Target, a ubiquitin-like domain-containing protein from an unclassified Candidatus Micrarchaeota archaeon: MSEFNIKVTQTTSGKEIILAVEGDYSVSSVLEVLAENLHLKDRFVLATKENKILNPDMTLEEAEIKENQELLLIPDPTGG

Starting nanobody, numbered sequentially along the chain: QVQLQESGGGLVQAGGSLRLSCAASGRTDGLNSIGWFRQAPGKEREFVATVHPKYGIKVYADFVKGRFTLSRDNAKNMVYLQMNSLKPEDTAVYYCGADSVIRYPGPREIIFYWGQGTQVTVSS

The site combined a target strand, Glu16 to Val21, with a helix spanning Ser29 to Asn37 and nearby loop residues. The nanobody's CDR2 lay against both elements, its Lys58 and Tyr60 making backbone hydrogen bonds to the strand, while CDR3 reached the target's His39. Nothing here was made or tested in a lab, so all structures and binding effects are predictions.

The first mutant was I57L/I110L. In CDR2, Ile57 had packed against the target's Leu19, Val21, Tyr25, Ser29, Val30 and Val33, while Ile110 in CDR3 lay on His39. Predicted binding was sharply reduced, and no reliable complex emerged. Leucine branches differently and may have fitted the largely hydrophobic patch poorly, but either mutation could have been responsible.

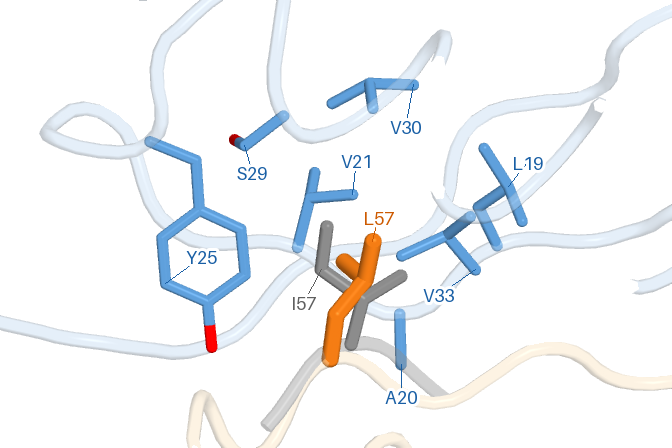
I57L by target Leu19, Val21, Tyr25 and Val33, with the old side chain gray, the new one orange and target residues blue. Throughout, dashed lines are the polar contacts of just the one model drawn; the text follows the consensus of the predictions, so the two can differ.

Y55R/I57F changed that same isoleucine along with Tyr55, which had covered the target's Ser29, Glu32 and Val33 and hydrogen-bonded to Glu32. The result was a large predicted loss, with the binding mode left uncertain. Phenylalanine may have crowded the patch, or arginine may have failed to replace the tyrosine's flat packing surface.

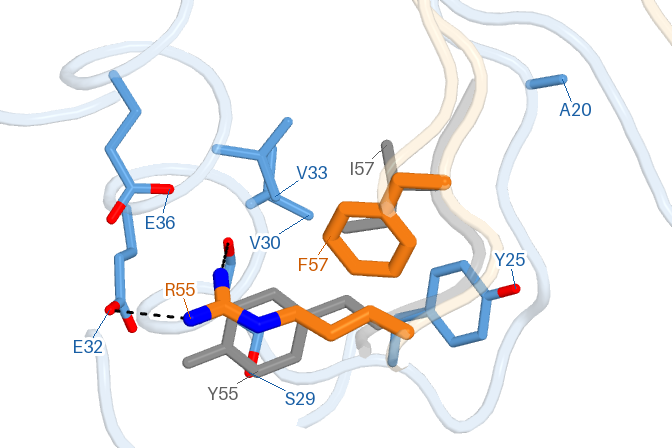
Y55R/I57F near target Tyr25, Ser29, Glu32 and Val33.

P105G replaced a CDR3 proline that had no lasting contact with the target. Predicted binding was essentially unchanged, and the mutation was not kept. Glycine made no contact either, suggesting that proline's rigidity mattered little here.

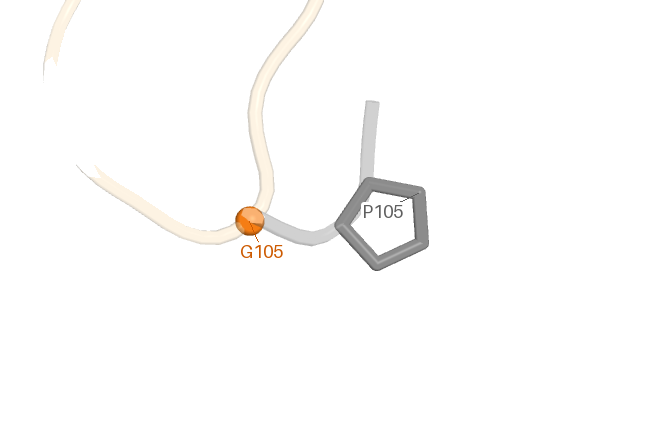
P105G, with no target residue near enough to draw.

F112Y added a hydroxyl to another CDR3 residue lacking a steady partner. The predicted effect was positive, making this the best design so far. Tyr112 just grazed the target's His39, and its hydroxyl may have offered the histidine a polar partner.

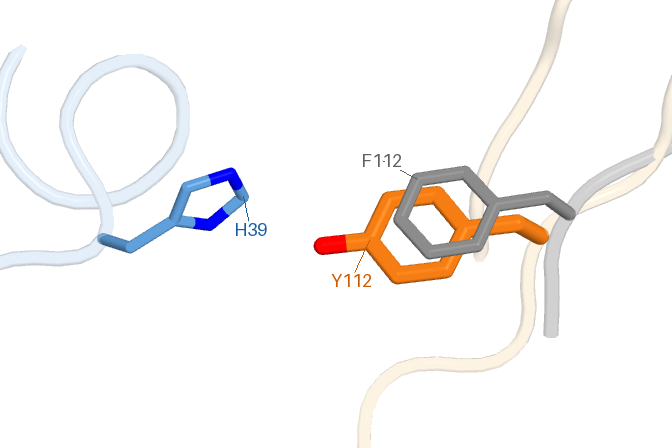
F112Y beside target His39.

On that background came D99F, at a CDR3 aspartate that did not consistently touch the target. Predicted affinity was much higher, and the mutation was carried forward. Phe99 packed against the target's Glu36. The likely benefit was twofold: new contact surface, and one less negative charge near an acidic helix.

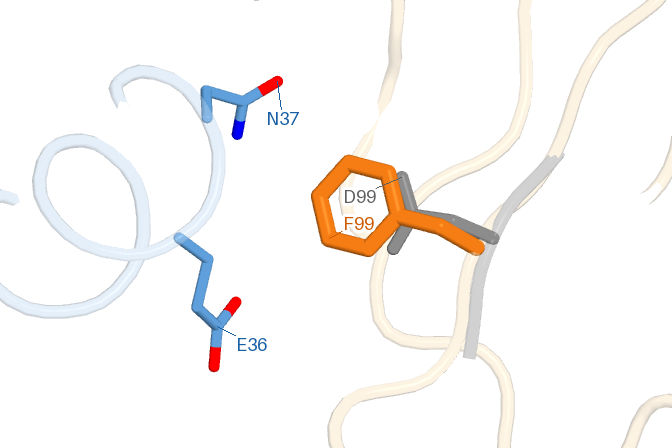
D99F near target Glu36 and Asn37.

Y112T removed the tyrosine, which by now hydrogen-bonded to the target's His39. It was predicted to be very damaging. Threonine made no stable contact, presumably because its hydroxyl sits too close to the backbone to span the gap.

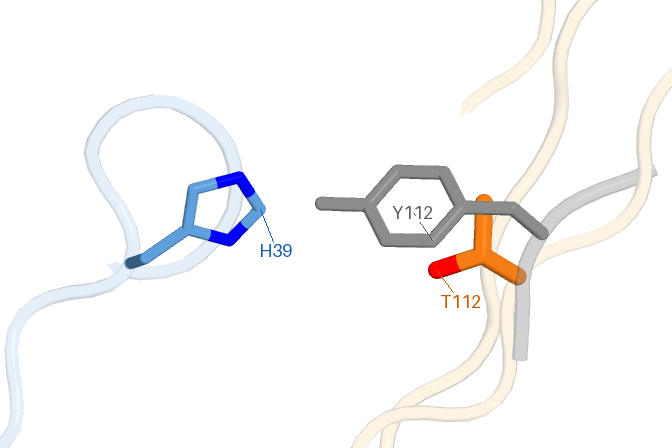
Y112T beside target His39.

I57P/R103E paired a change at the isoleucine on the target's hydrophobic patch with a charge reversal at CDR3's Arg103, then without a steady partner. Predicted binding fell far below that of the best design so far, and the nanobody could not be placed reliably. Proline could have distorted the backbone beside the strand pairing, although the two mutations were not separated here.

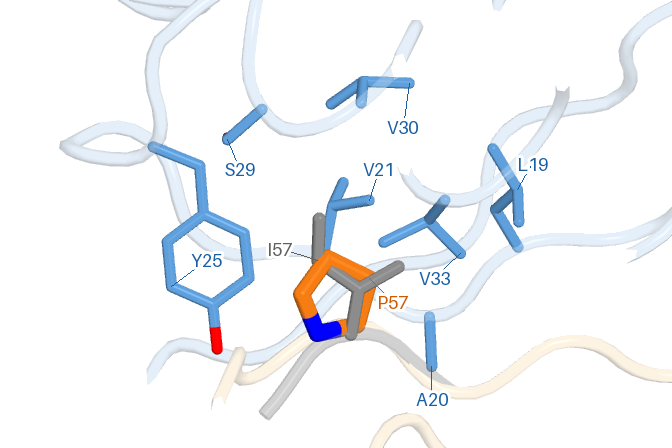
I57P among target Leu19, Val21, Tyr25 and Val33.

G56P/I57W altered neighbors in CDR2: Gly56 had brushed the target's Tyr25, and Ile57 had rested between strand and helix. The predicted effect was strongly negative, again without a dependable model of the complex. Proline restricts the backbone and tryptophan needs far more room, so either might have disrupted the loop's fit.

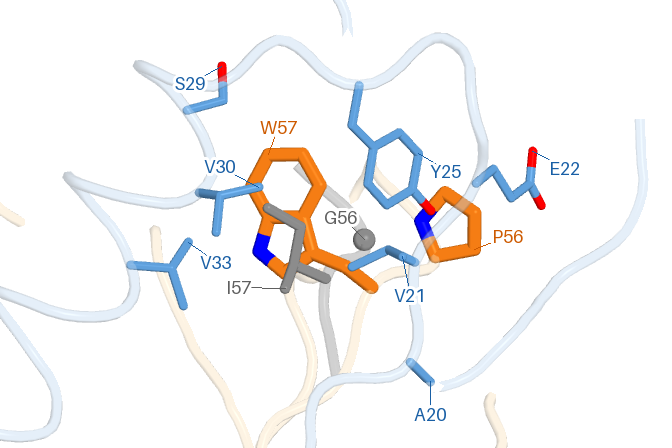
G56P/I57W near target Val21, Tyr25, Val30 and Val33.

I57V/F99L shrank both the isoleucine on the target's patch and the phenylalanine on its Glu36. A large predicted loss followed. Val57 still reached the target's Leu19, Tyr25 and Val33, but no longer Ser29 or Val30. Leu99 had no steady contact, and the binder's Asp62 stopped packing on target Glu16. Both smaller side chains probably left space unfilled.

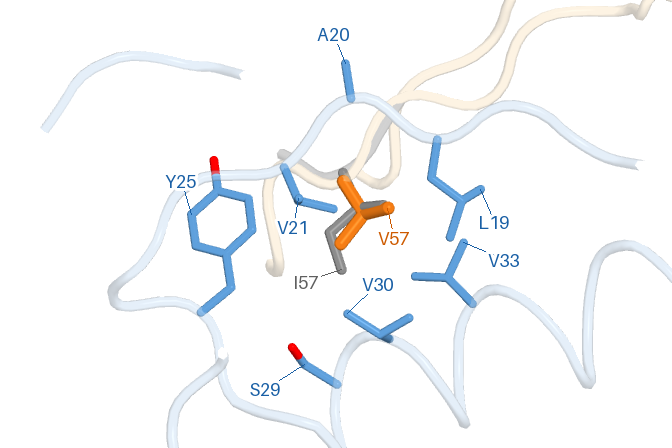
I57V among target Leu19, Tyr25, Ser29, Val30 and Val33.

K58I replaced a CDR2 lysine that packed on the target's Glu3 and Ala20, salt-bridged to Glu3 and paired its backbone with Ala20. Predicted affinity was lower. Ile58 kept both interactions with Ala20 but lost Glu3, which suggests that the lysine's reach and charge were useful.

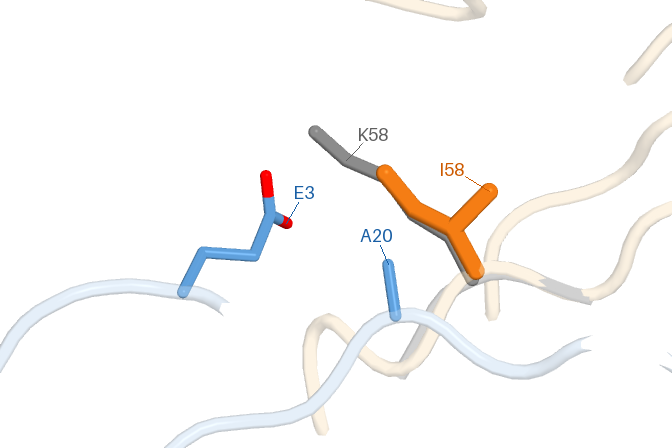
K58I beside target Glu3 and Ala20.

P107E/I110L changed two CDR3 residues, Pro107 with no lasting contact and Ile110 only skimming the target's His39. This gave a predicted gain and became the best design so far. Glu107 found no partner, and Leu110 lightly touched target Glu36 and His39. Elsewhere in the loop, Val101 now packed on target Glu36, and Arg103 formed salt bridges with Glu32 and Glu36. The loop may have settled differently, though neither mutation can be credited alone. Leucine was evidently acceptable at 110 here, pointing to I57L as the likelier problem in the first mutant.

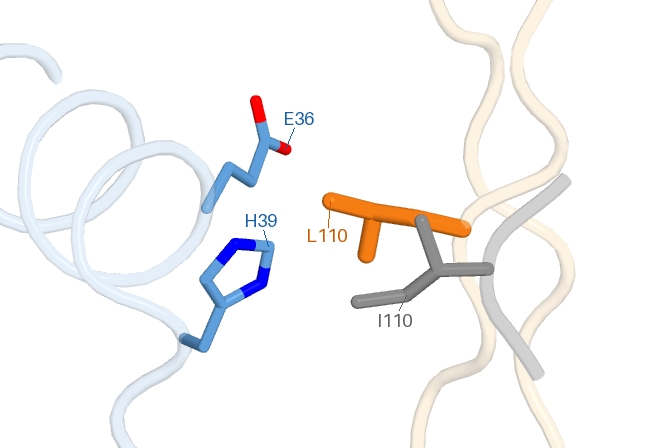
I110L near target Glu36 and His39.

D29G/P53L involved CDR1 and CDR2 residues that had no steady target contacts. Predicted binding was improved, and both mutations were retained. Neither new residue engaged the target, so the contacts did not explain the gain. Altered loop shape or the removal of a negative charge could have contributed.

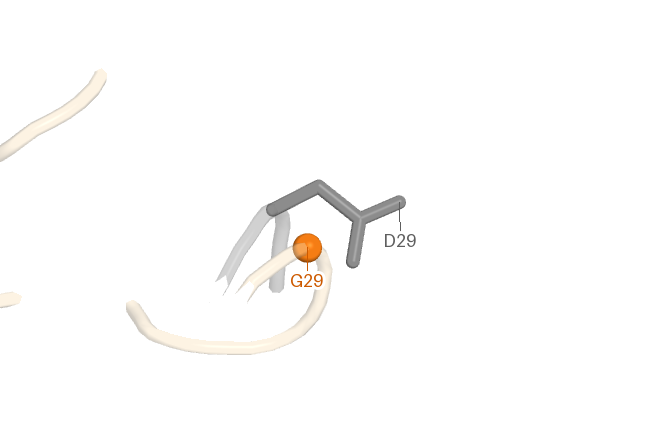
D29G, with no target residue within drawing range.

R103E was then tried alone, with the arginine now bridging to the target's Glu32 and Glu36. The reversal was predicted to be tolerated, with little change, and was not adopted. Glu103 made no steady contact. The salt bridges apparently added little, perhaps because exposed charges are already well solvated by water.

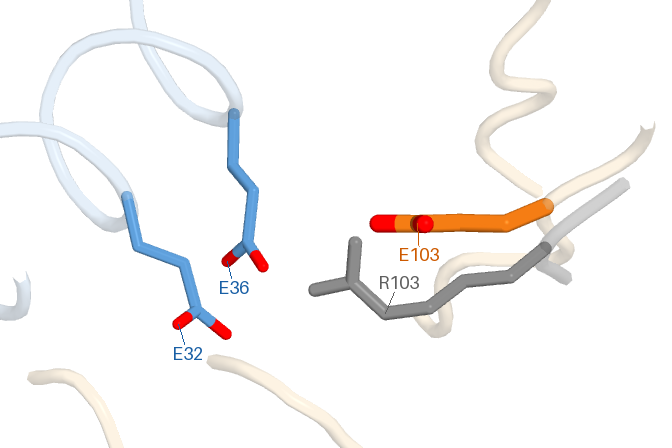
R103E near target Glu32 and Glu36.

Y112T was revisited on this newer background, where the tyrosine both packed on and hydrogen-bonded to the target's His39. Predicted binding was reduced. Threonine again fell short of the target, and the binder's Arg103 lost its bridge to target Glu36. As before, the ring's length seemed to matter.

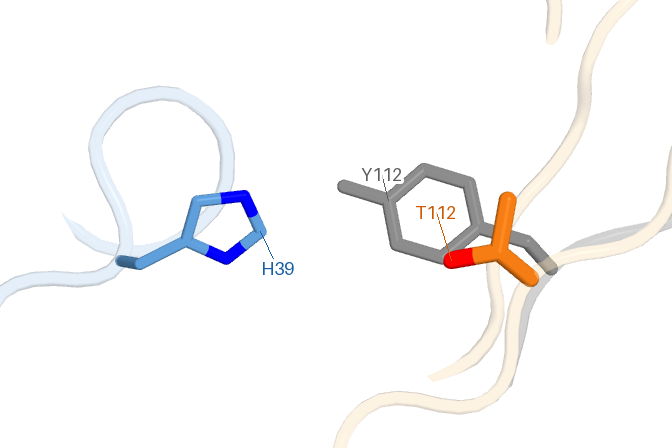
Y112T next to target His39.

F99W/I111L enlarged the ring resting on the target's Glu36 and swapped a CDR3 isoleucine with no steady contact. Predicted affinity stayed about level, so the best design so far stood. Trp99 hydrogen-bonded to target Glu36 and packed on it and Asn37, while Leu111 had no stable partner. The binder's Val59 and Leu110 gained packing on target Asn37 and His39, respectively, but its Tyr55 lost Val33 and its Arg103 lost Glu36. These changes may have canceled out.

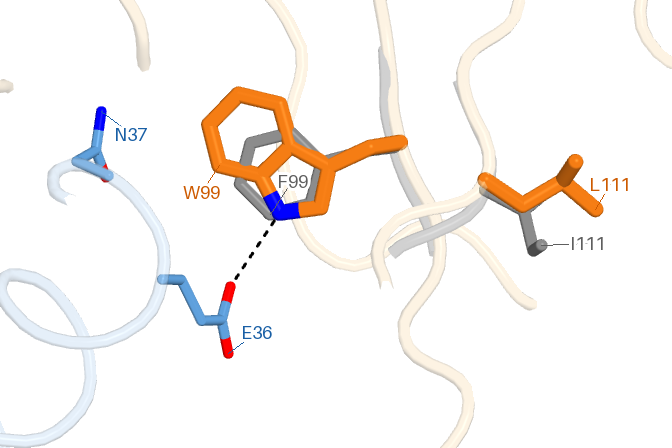
F99W/I111L near target Glu36 and Asn37.

K58R/Y112D replaced the lysine at the target's Glu3 and Ala20 and the tyrosine at its His39. The predicted loss was large. Arg58 preserved the salt bridge and backbone bond but not the packing, and Asp112 made no steady contact. The binder's Leu110 gained packing on His39, but its Arg108 lost a hydrogen bond to the backbone of target Leu40. Given the threonine results, losing the tyrosine probably explained at least part of the drop.

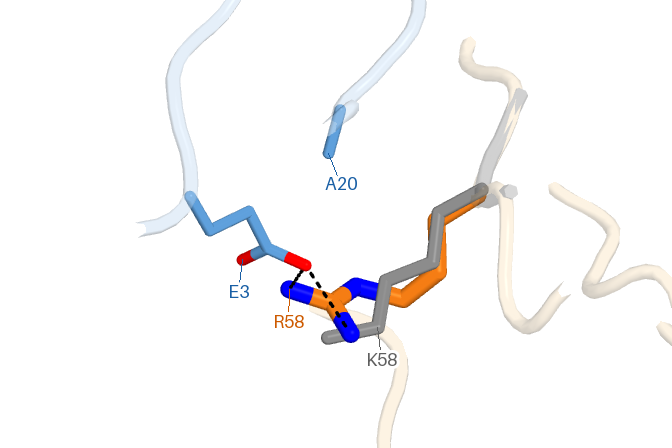
K58R beside target Glu3 and Ala20.

S33K/K58H changed a CDR1 serine with no lasting contact, plus the lysine paired with the target's Glu3. Predicted affinity was far lower, and no trustworthy arrangement was found. Histidine, being shorter and mostly neutral, probably could not sustain the salt bridge, though lysine at 33 might also have disturbed the nanobody's loops.

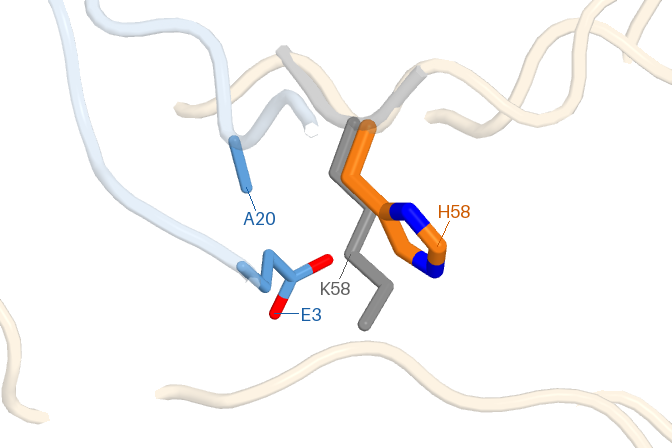
K58H near target Glu3 and Ala20.

The best design overall carried D29G/P53L/D99F/P107E/I110L/F112Y, with a confidently modeled interface and predicted binding much improved over the start: QVQLQESGGGLVQAGGSLRLSCAASGRTGGLNSIGWFRQAPGKEREFVATVHLKYGIKVYADFVKGRFTLSRDNAKNMVYLQMNSLKPEDTAVYYCGAFSVIRYPGERELIYYWGQGTQVTVSS

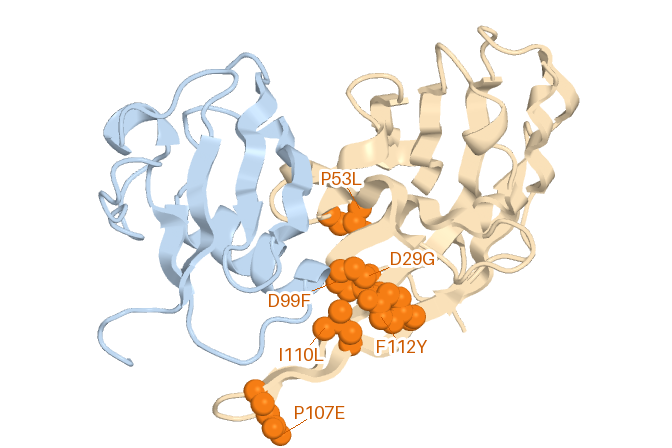
The final complex, with the target pale blue, the binder pale orange and the mutated side chains as orange spheres.

Against this target, the predictions favored a CDR2 that paired with the strand, through backbone bonds from binder Lys58 and framework Tyr60 to target Ala20 and Ile18. Binder position 57 appeared to suit isoleucine, which covered the hydrophobic patch between strand and helix. Every replacement came with a large predicted loss, though always alongside another mutation. Lysine was favored at 58 to reach target Glu3, and Tyr55 remained on the helix at Glu32 and Val33.

In CDR3, the predictions favored an aromatic at 99 against target Glu36, with phenylalanine and tryptophan looking comparable, and tyrosine at 112 to meet His39. Binder Arg108 also bonded to the backbone of target Ala35 and Leu40, though it was never varied, while the Arg103 salt bridges seemed dispensable. The choices they disfavored were reshaping 57, removing the positive charge at 58, keeping aspartate at 99 and putting a short side chain at 112.